Side-chain changes in a nanobody against a RelE/ParE family toxin

The target was a RelE/ParE family toxin from a type II toxin-antitoxin system of a Deltaproteobacteria bacterium, and the binder was a 120-residue nanobody.

Target sequence: MRRYVLGPHFVRDFRALEALMSPADMETFDALLAAIVRDPESPQRVPSFYDPIRPSWLRRADPFLVHYAFNAERDEVAFLNLFRRR

Starting nanobody: EVQLAESGGGLVEPGGSLRLSCAASGRLSLIDTYGWGRQAPGKQRELVATIDLLGNTNYVDSVKGRFTISRDNAKNTVYLQMNSLKPEDTAVYYCNAVLPTESGSRVSSWGQGTQVTVSS

Here is the predicted structure of the unmutated complex.
Amino acid sequence: MRRYVLGPHFVRDFRALEALMSPADMETFDALLAAIVRDPESPQRVPSFYDPIRPSWLRRADPFLVHYAFNAERDEVAFLNLFRRR
Amino acid sequence: EVQLAESGGGLVEPGGSLRLSCAASGRLSLIDTYGWGRQAPGKQRELVATIDLLGNTNYVDSVKGRFTISRDNAKNTVYLQMNSLKPEDTAVYYCNAVLPTESGSRVSSWGQGTQVTVSS
């Protein structure tokens, strides 16, 4: 199974949102993280353009948007940021 | 902090089954890994099963094929299905949760335990 790392900014973002998460939100969130780890190079990902040297990606499952990086050599996903649409 | 409350322990005959539950509550950070540890009289606590956020599991050899760990993230709950129980499974079973922090470190919390006794 592919490895993942929960980055400190991702943890902070989740903590800021946790009080607003319904059980359905949690199911959506879990499914999005699993989908990213299963297929980090999915055609559904969008480049974030945050760092032109170190590529990173965005994937959406409303209301969530997840910012992540994928290190293909280490076969590892790093979760970088989490956003929620109002 | 996270509080962990175990339930489902009891007395069962050899070959029987039990299902343990552990509910996480309190300040709910993202729980990376749940685990079940056990401590038999006169022995050190050993971690027997783990499950990460994505459902990857690990077991010690002595319980493989008999115990199944699962998690329900929407309910912040982890389970241990114990089948084909043996007298050597007699122990206090403790729930474990591992959480990443905003500083990048990891914190481990343990519950108070639930007694499982396998005896004829």

The site on the target comprised the N-terminal M1, a strand carrying Y4 and L6, and a mostly helical region from P8 to V37. Residues are numbered sequentially along each chain, without an antibody numbering scheme. All structures and binding effects described here were computed rather than observed. Each step was made from, and compared with, the best design so far, called the parent.

Step 1 introduced L28M and S29Q into CDR1 of the starting nanobody, which had no reliable placement on the target and hence no assignable contacts. Predicted affinity decreased. The variant could not be placed with confidence either, leaving the loss unexplained.

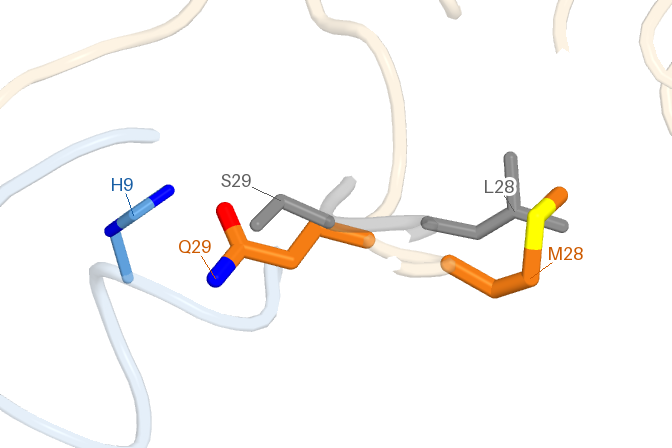
Binder changes L28M and S29Q near target H9, with the parent laid onto the variant's pose, old side chains in gray, new ones in orange and target residues in blue. Throughout, dashed lines are the polar contacts of just the one model drawn; the description keeps to bonds found in a majority of the models.

Step 2 combined L30V in CDR1 with E102L in CDR3, shortening one hydrophobic side chain and replacing an acid with another. The pair was predicted to impair binding. The pose stayed uncertain, and the two effects could not be separated.

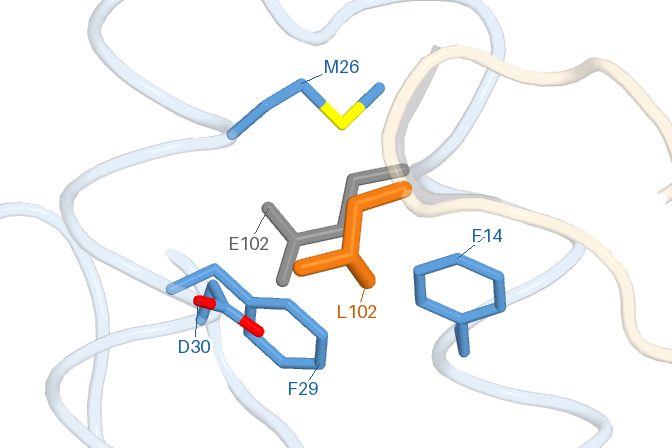
Binder change E102L with target F14, M26, F29 and D30, the parent overlaid on the variant's pose.

In step 3, R27L removed a positive charge from CDR1 and L30Y added an aromatic ring. Predicted affinity fell, and no dependable interface emerged to show why.

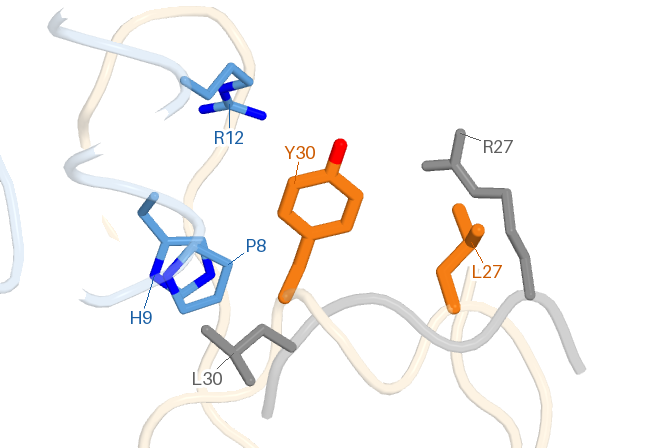
Binder changes R27L and L30Y with target P8, H9 and R12, the parent overlaid on the variant's pose.

Step 4 made R27A alone, cutting the arginine back to a methyl group. This was predicted to impair binding. Although the placement remained unresolved, the single change suggested that the arginine contributed something alanine could not.

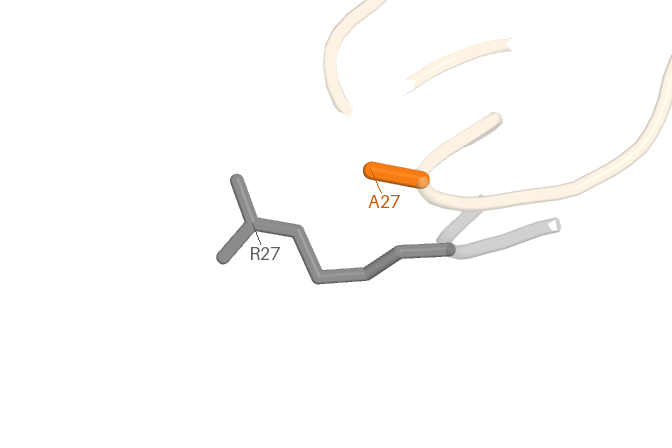
Binder change R27A, with the parent overlaid on the variant's pose and no target residue close enough to draw.

Step 5 paired S29G in CDR1 with N56S in CDR2, making both residues smaller. Predicted affinity decreased. Glycine can loosen a loop, but without a trustworthy pose that explanation remained conjecture.

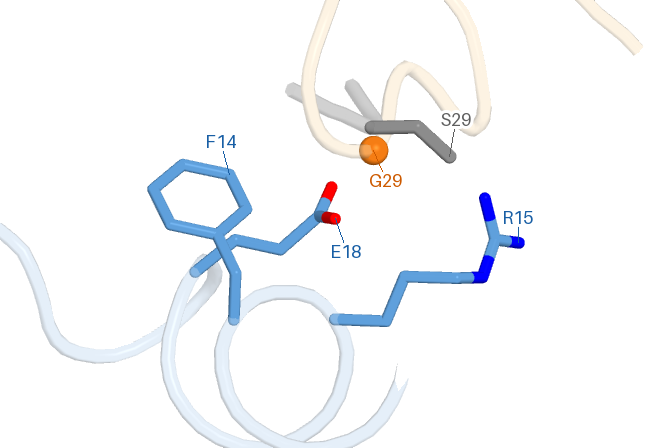
Binder change S29G with target F14, R15 and E18.

In step 6, L54M put a more flexible side chain in CDR2 and E102R reversed a charge in CDR3. Together they were predicted to impair binding, again without a settled pose to interpret.

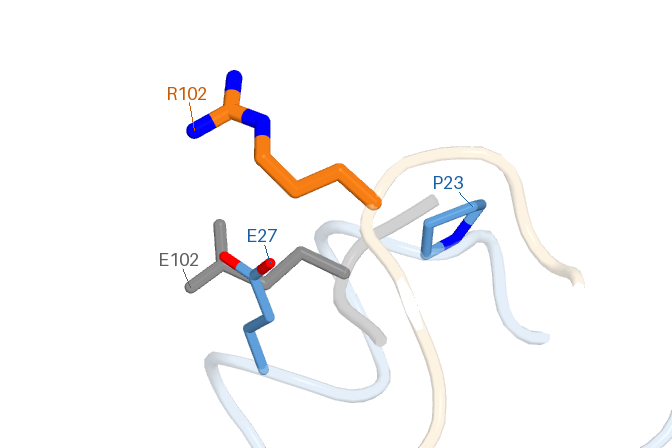
Binder change E102R with target P23 and E27, the parent overlaid on the variant's pose.

Step 7 made L30I in CDR1, moving the side chain's branch point closer to the backbone. Predicted affinity decreased and the pose was still undetermined, so the starting design remained the parent.

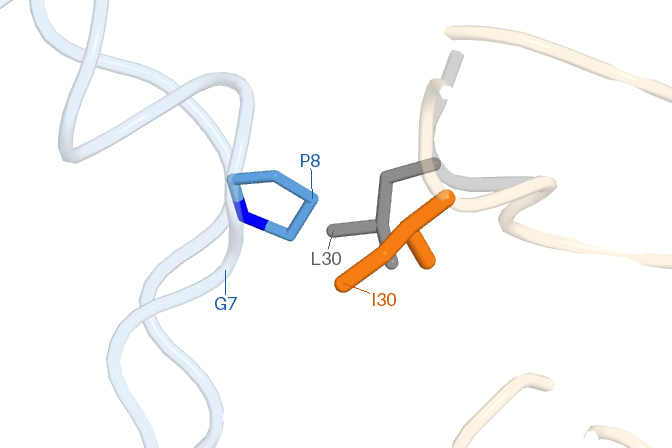
Binder change L30I with target G7 and P8, the parent overlaid on the variant's pose.

Step 8 made the opposite exchange at the next position, I31L. Predicted affinity increased, and the variant became the parent. The nanobody now adopted a defined pose, with its L31 resting against target L6, V11, F14 and F29. Because leucine and isoleucine are isomers, the gain probably came from shape: branching farther from the backbone may have let the side chain settle into this hydrophobic patch between strand and helices.

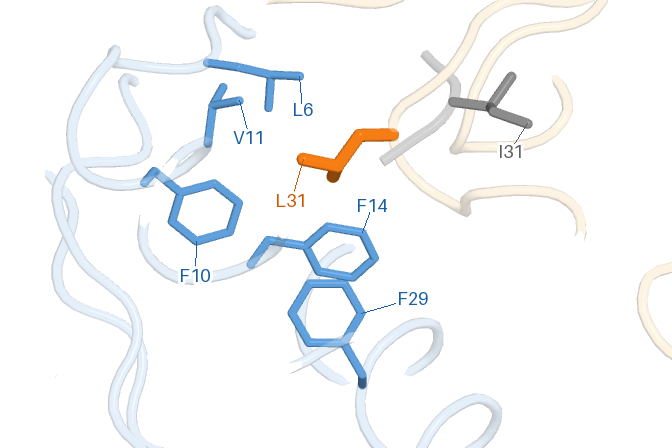
Binder change I31L with target L6, F10, V11, F14 and F29.

Step 9 combined L31Y, at that patch, with L53T in CDR2, where the leucine had contacted target Y4, L6 and L33. Predicted affinity decreased sharply, and the defined pose was lost. Tyrosine added bulk and a hydroxyl, while threonine offered less nonpolar surface, so either could have disrupted the hydrophobic packing.

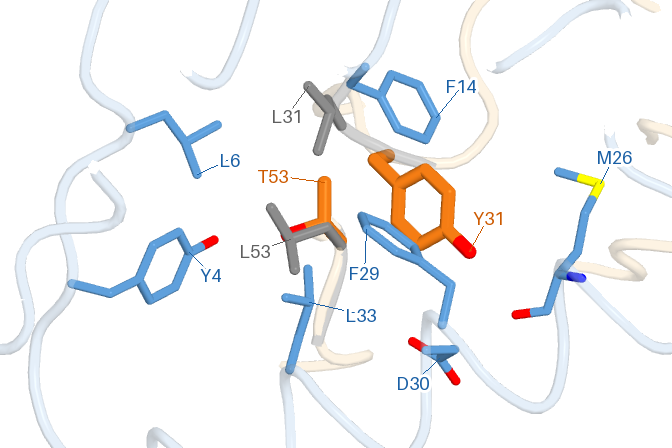
Binder changes L31Y and L53T, laid onto the parent's pose, with target residues including Y4, L6, F14, F29 and L33.

Step 10 made L31I and N56L, returning isoleucine to the hydrophobic patch and replacing an asparagine that lay against target M1. The combination was predicted to impair binding severely. The nanobody could no longer be placed reliably. In light of step 8, the reversion was the likelier cause, although this variant did not isolate it.

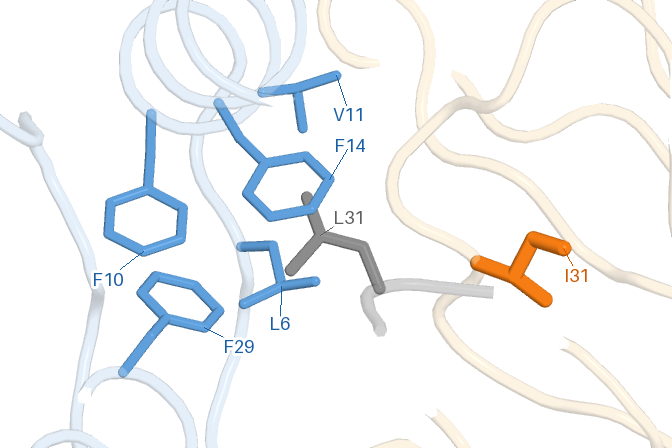
Binder change L31I with target L6, F10, V11, F14 and F29.

In step 11, N58D altered a CDR2 residue with no consistent target contact. Predicted affinity was essentially unchanged, and the parent was kept. The aspartate found no regular partner either, which probably explained why the added charge mattered little.

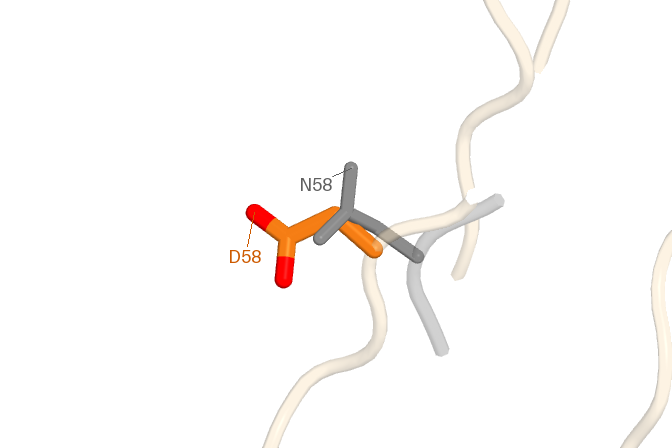
Binder change N58D, with no target residue near enough to show.

Step 12 made L99R in CDR3, where the leucine had only grazed target R15. The change was predicted to improve binding and was carried forward. Binder R99 packed against target R15, bringing two positive charges close together. Arginines can stack despite their like charges, and the added packing may have outweighed the repulsion, but the contacts did not fully explain the gain.

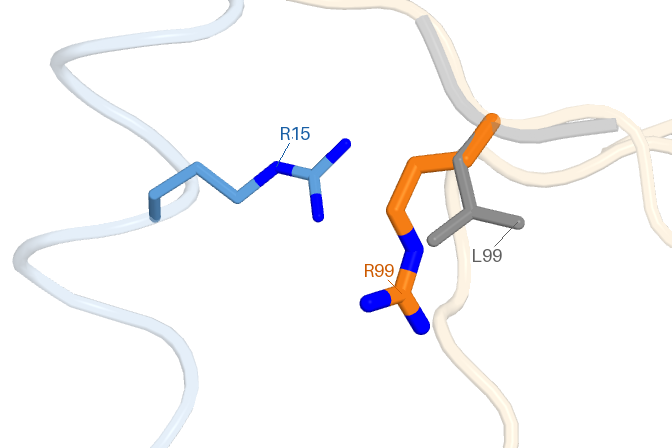
Binder change L99R beside target R15.

Step 13 combined L54F and E102D. Binder L54 had contacted target Y4, L33, A34 and V37, while binder E102 lay against target R12. Predicted affinity increased, and both changes entered the parent. The phenylalanine kept the leucine's partners and also reached target M1, the aspartate stayed against target R12, and binder L53 lost contact with target L6. Fuller coverage of this second hydrophobic patch was a plausible reason, though neither change was tested alone.

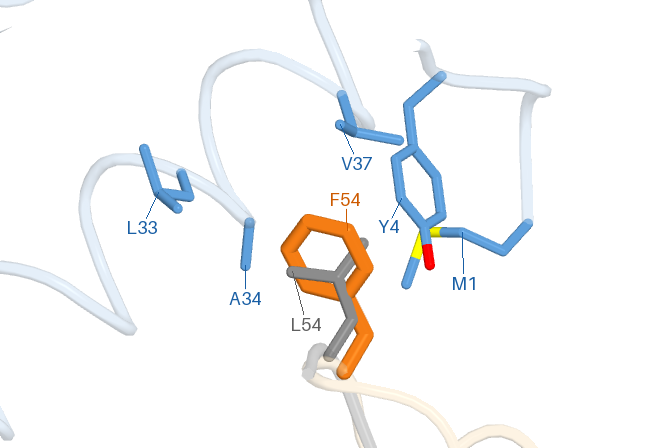
Binder change L54F with target M1, Y4, L33, A34 and V37.

Step 14 made V107T at a CDR3 position that did not steadily engage the target. Predicted affinity stayed about the same, and the change was not retained. The similarly sized threonine also lacked a lasting contact, so its hydroxyl presumably had little bearing on the interface.

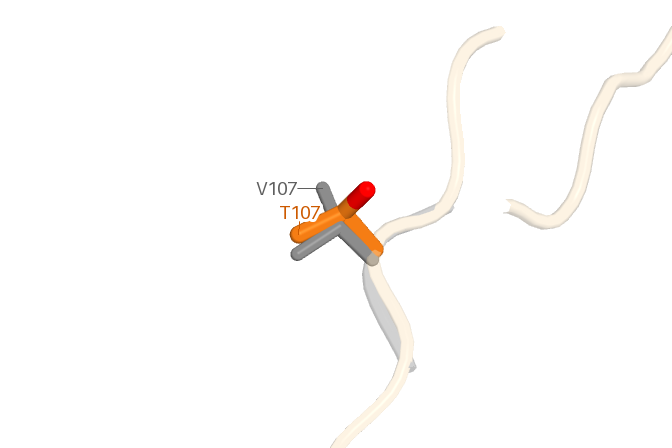
Binder change V107T, with no target residue within drawing range.

In step 15, D52E lengthened a CDR2 acid that had formed a hydrogen bond with target Y4. Predicted affinity increased, giving a new parent. The glutamate only brushed target Y4. Elsewhere, binder L30 gained contact with target D30, while binder L31 lost its contacts with target V11 and F29. The nanobody may have shifted to a better overall fit, but these contacts offered no clear reason for the gain.

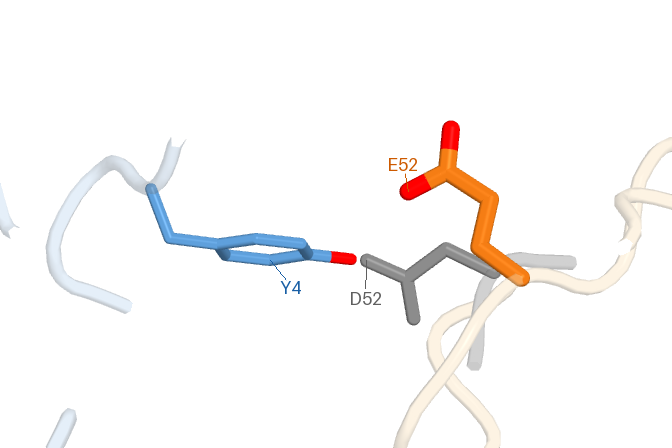
Binder change D52E beside target Y4.

Step 16 paired N56L in CDR2 with S103N in CDR3, where the old residues had lightly touched target M1 and P8, respectively. The pair was predicted to improve binding and was kept. Binder L56 packed against target M1, binder N103 remained marginal at target P8, and binder E52 formed a hydrogen bond with target Y4. Leucine probably suited the nonpolar methionine, although the credit could not be divided between the changes. The result also supported L31I as the main liability in step 10.

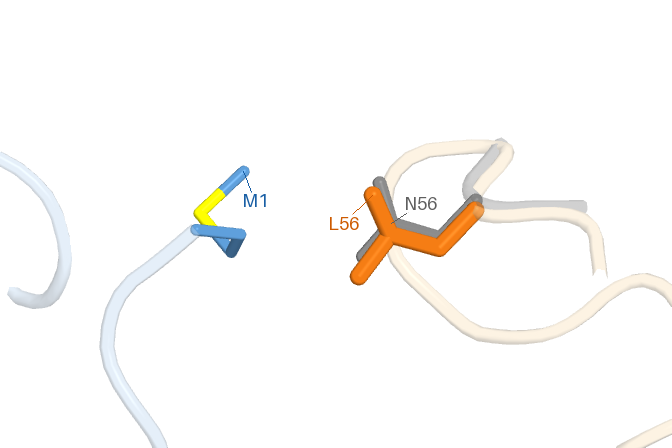
Binder change N56L beside target M1.

Step 17 made R27N in CDR1, where the arginine had formed hydrogen bonds to the backbone of target E18 and M21. Predicted affinity decreased greatly. The asparagine held no persistent contact, and binder L30 lost its packing against target M26. Asparagine was probably too short to reach the backbone where the target helix gives way to a loop. A need for a long hydrogen-bond donor would also fit the earlier results with alanine and leucine, though those variants lacked reliable poses.

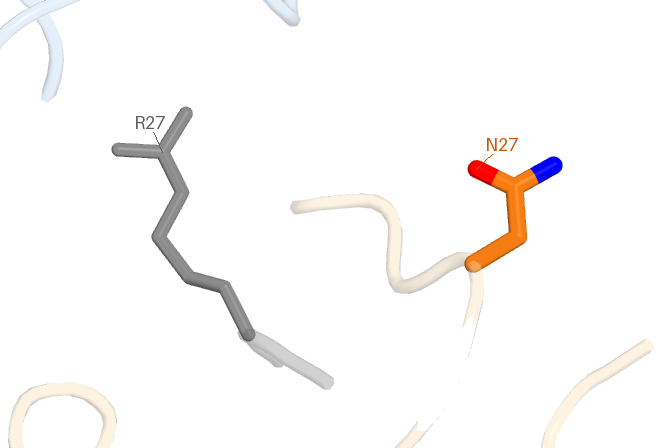
Binder change R27N, with the parent overlaid on the variant's pose and no target residue close enough to draw.

In step 18, L31F enlarged a residue that now contacted target L6, F10 and F14. The change was predicted to impair binding and was dropped. The ring kept those partners and added target V11, F29 and L33. Touching more residues evidently did not mean a better fit, and the rigid ring may have crowded a space better matched to leucine.

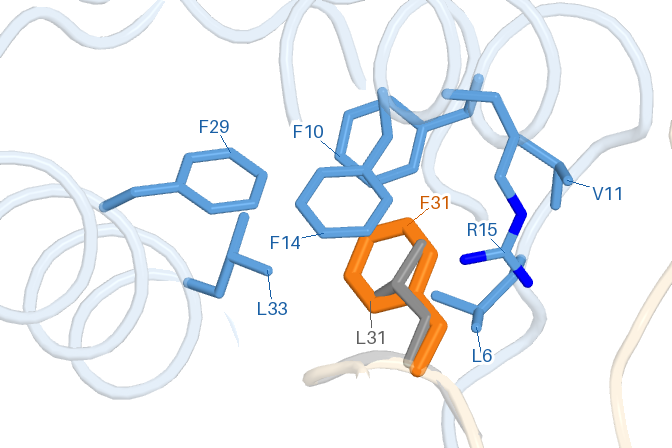
Binder change L31F with target L6, F10, V11, F14, R15, F29 and L33.

Step 19 made F54W, replacing the ring that lay against target M1, Y4, L33, A34 and V37. Predicted affinity decreased, so the parent stood. Tryptophan preserved those contacts and added hydrogen bonds to the backbone and side chain of target D30. The contacts alone did not account for the loss; accommodating the larger indole may have cost more than the new bonds returned.

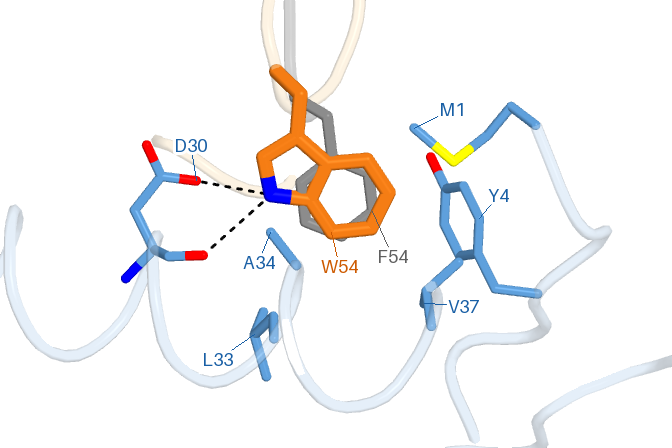
Binder change F54W with target M1, Y4, D30, L33, A34 and V37.

The best design overall came from step 16 and carried I31L, D52E, L54F, N56L, L99R, E102D and S103N. Its predicted affinity was far higher than that of the starting nanobody, and its interface was modelled with confidence.

Final nanobody: EVQLAESGGGLVEPGGSLRLSCAASGRLSLLDTYGWGRQAPGKQRELVATIELFGLTNYVDSVKGRFTISRDNAKNTVYLQMNSLKPEDTAVYYCNAVRPTDNGSRVSSWGQGTQVTVSS

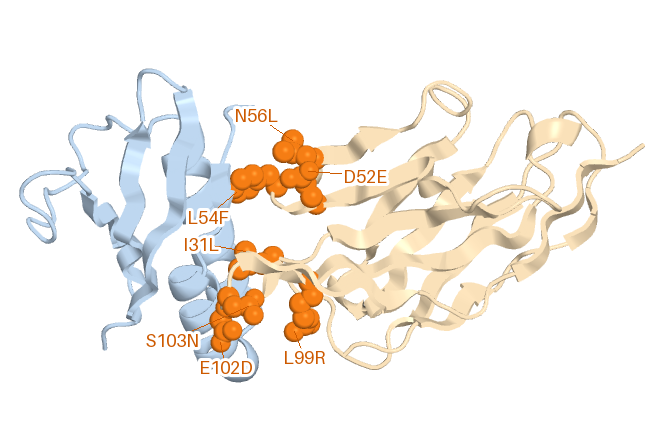
The whole final complex, with the target in pale blue, the binder in pale orange and the side chains that differ from the start as orange spheres.

The predictions favored a binder that covered two hydrophobic patches with closely fitted side chains. In CDR1, this meant leucine at position 31 against target L6, F10 and F14, with binder L30 alongside on target M26, F29 and D30. In CDR2, the favored combination placed phenylalanine at position 54 across target M1, Y4, L33, A34 and V37, flanked by leucines at 53 and 56 on target Y4 and M1, respectively.

Around these patches, the predictions favored arginine at binder position 27 to reach the backbone of target E18 and M21, glutamate at 52 beside target Y4, and arginine at 99 against target R15. Target R15 also formed a salt bridge with binder D32 and hydrogen bonds with binder S29 and the backbone of binder P100, although none of these was tested in isolation. The clearest things to avoid in the binder were a short side chain at 27, isoleucine or an aromatic ring at 31, and tryptophan at 54. Conservative changes at 58 and 107, which had no steady partners on the target, brought no predicted benefit.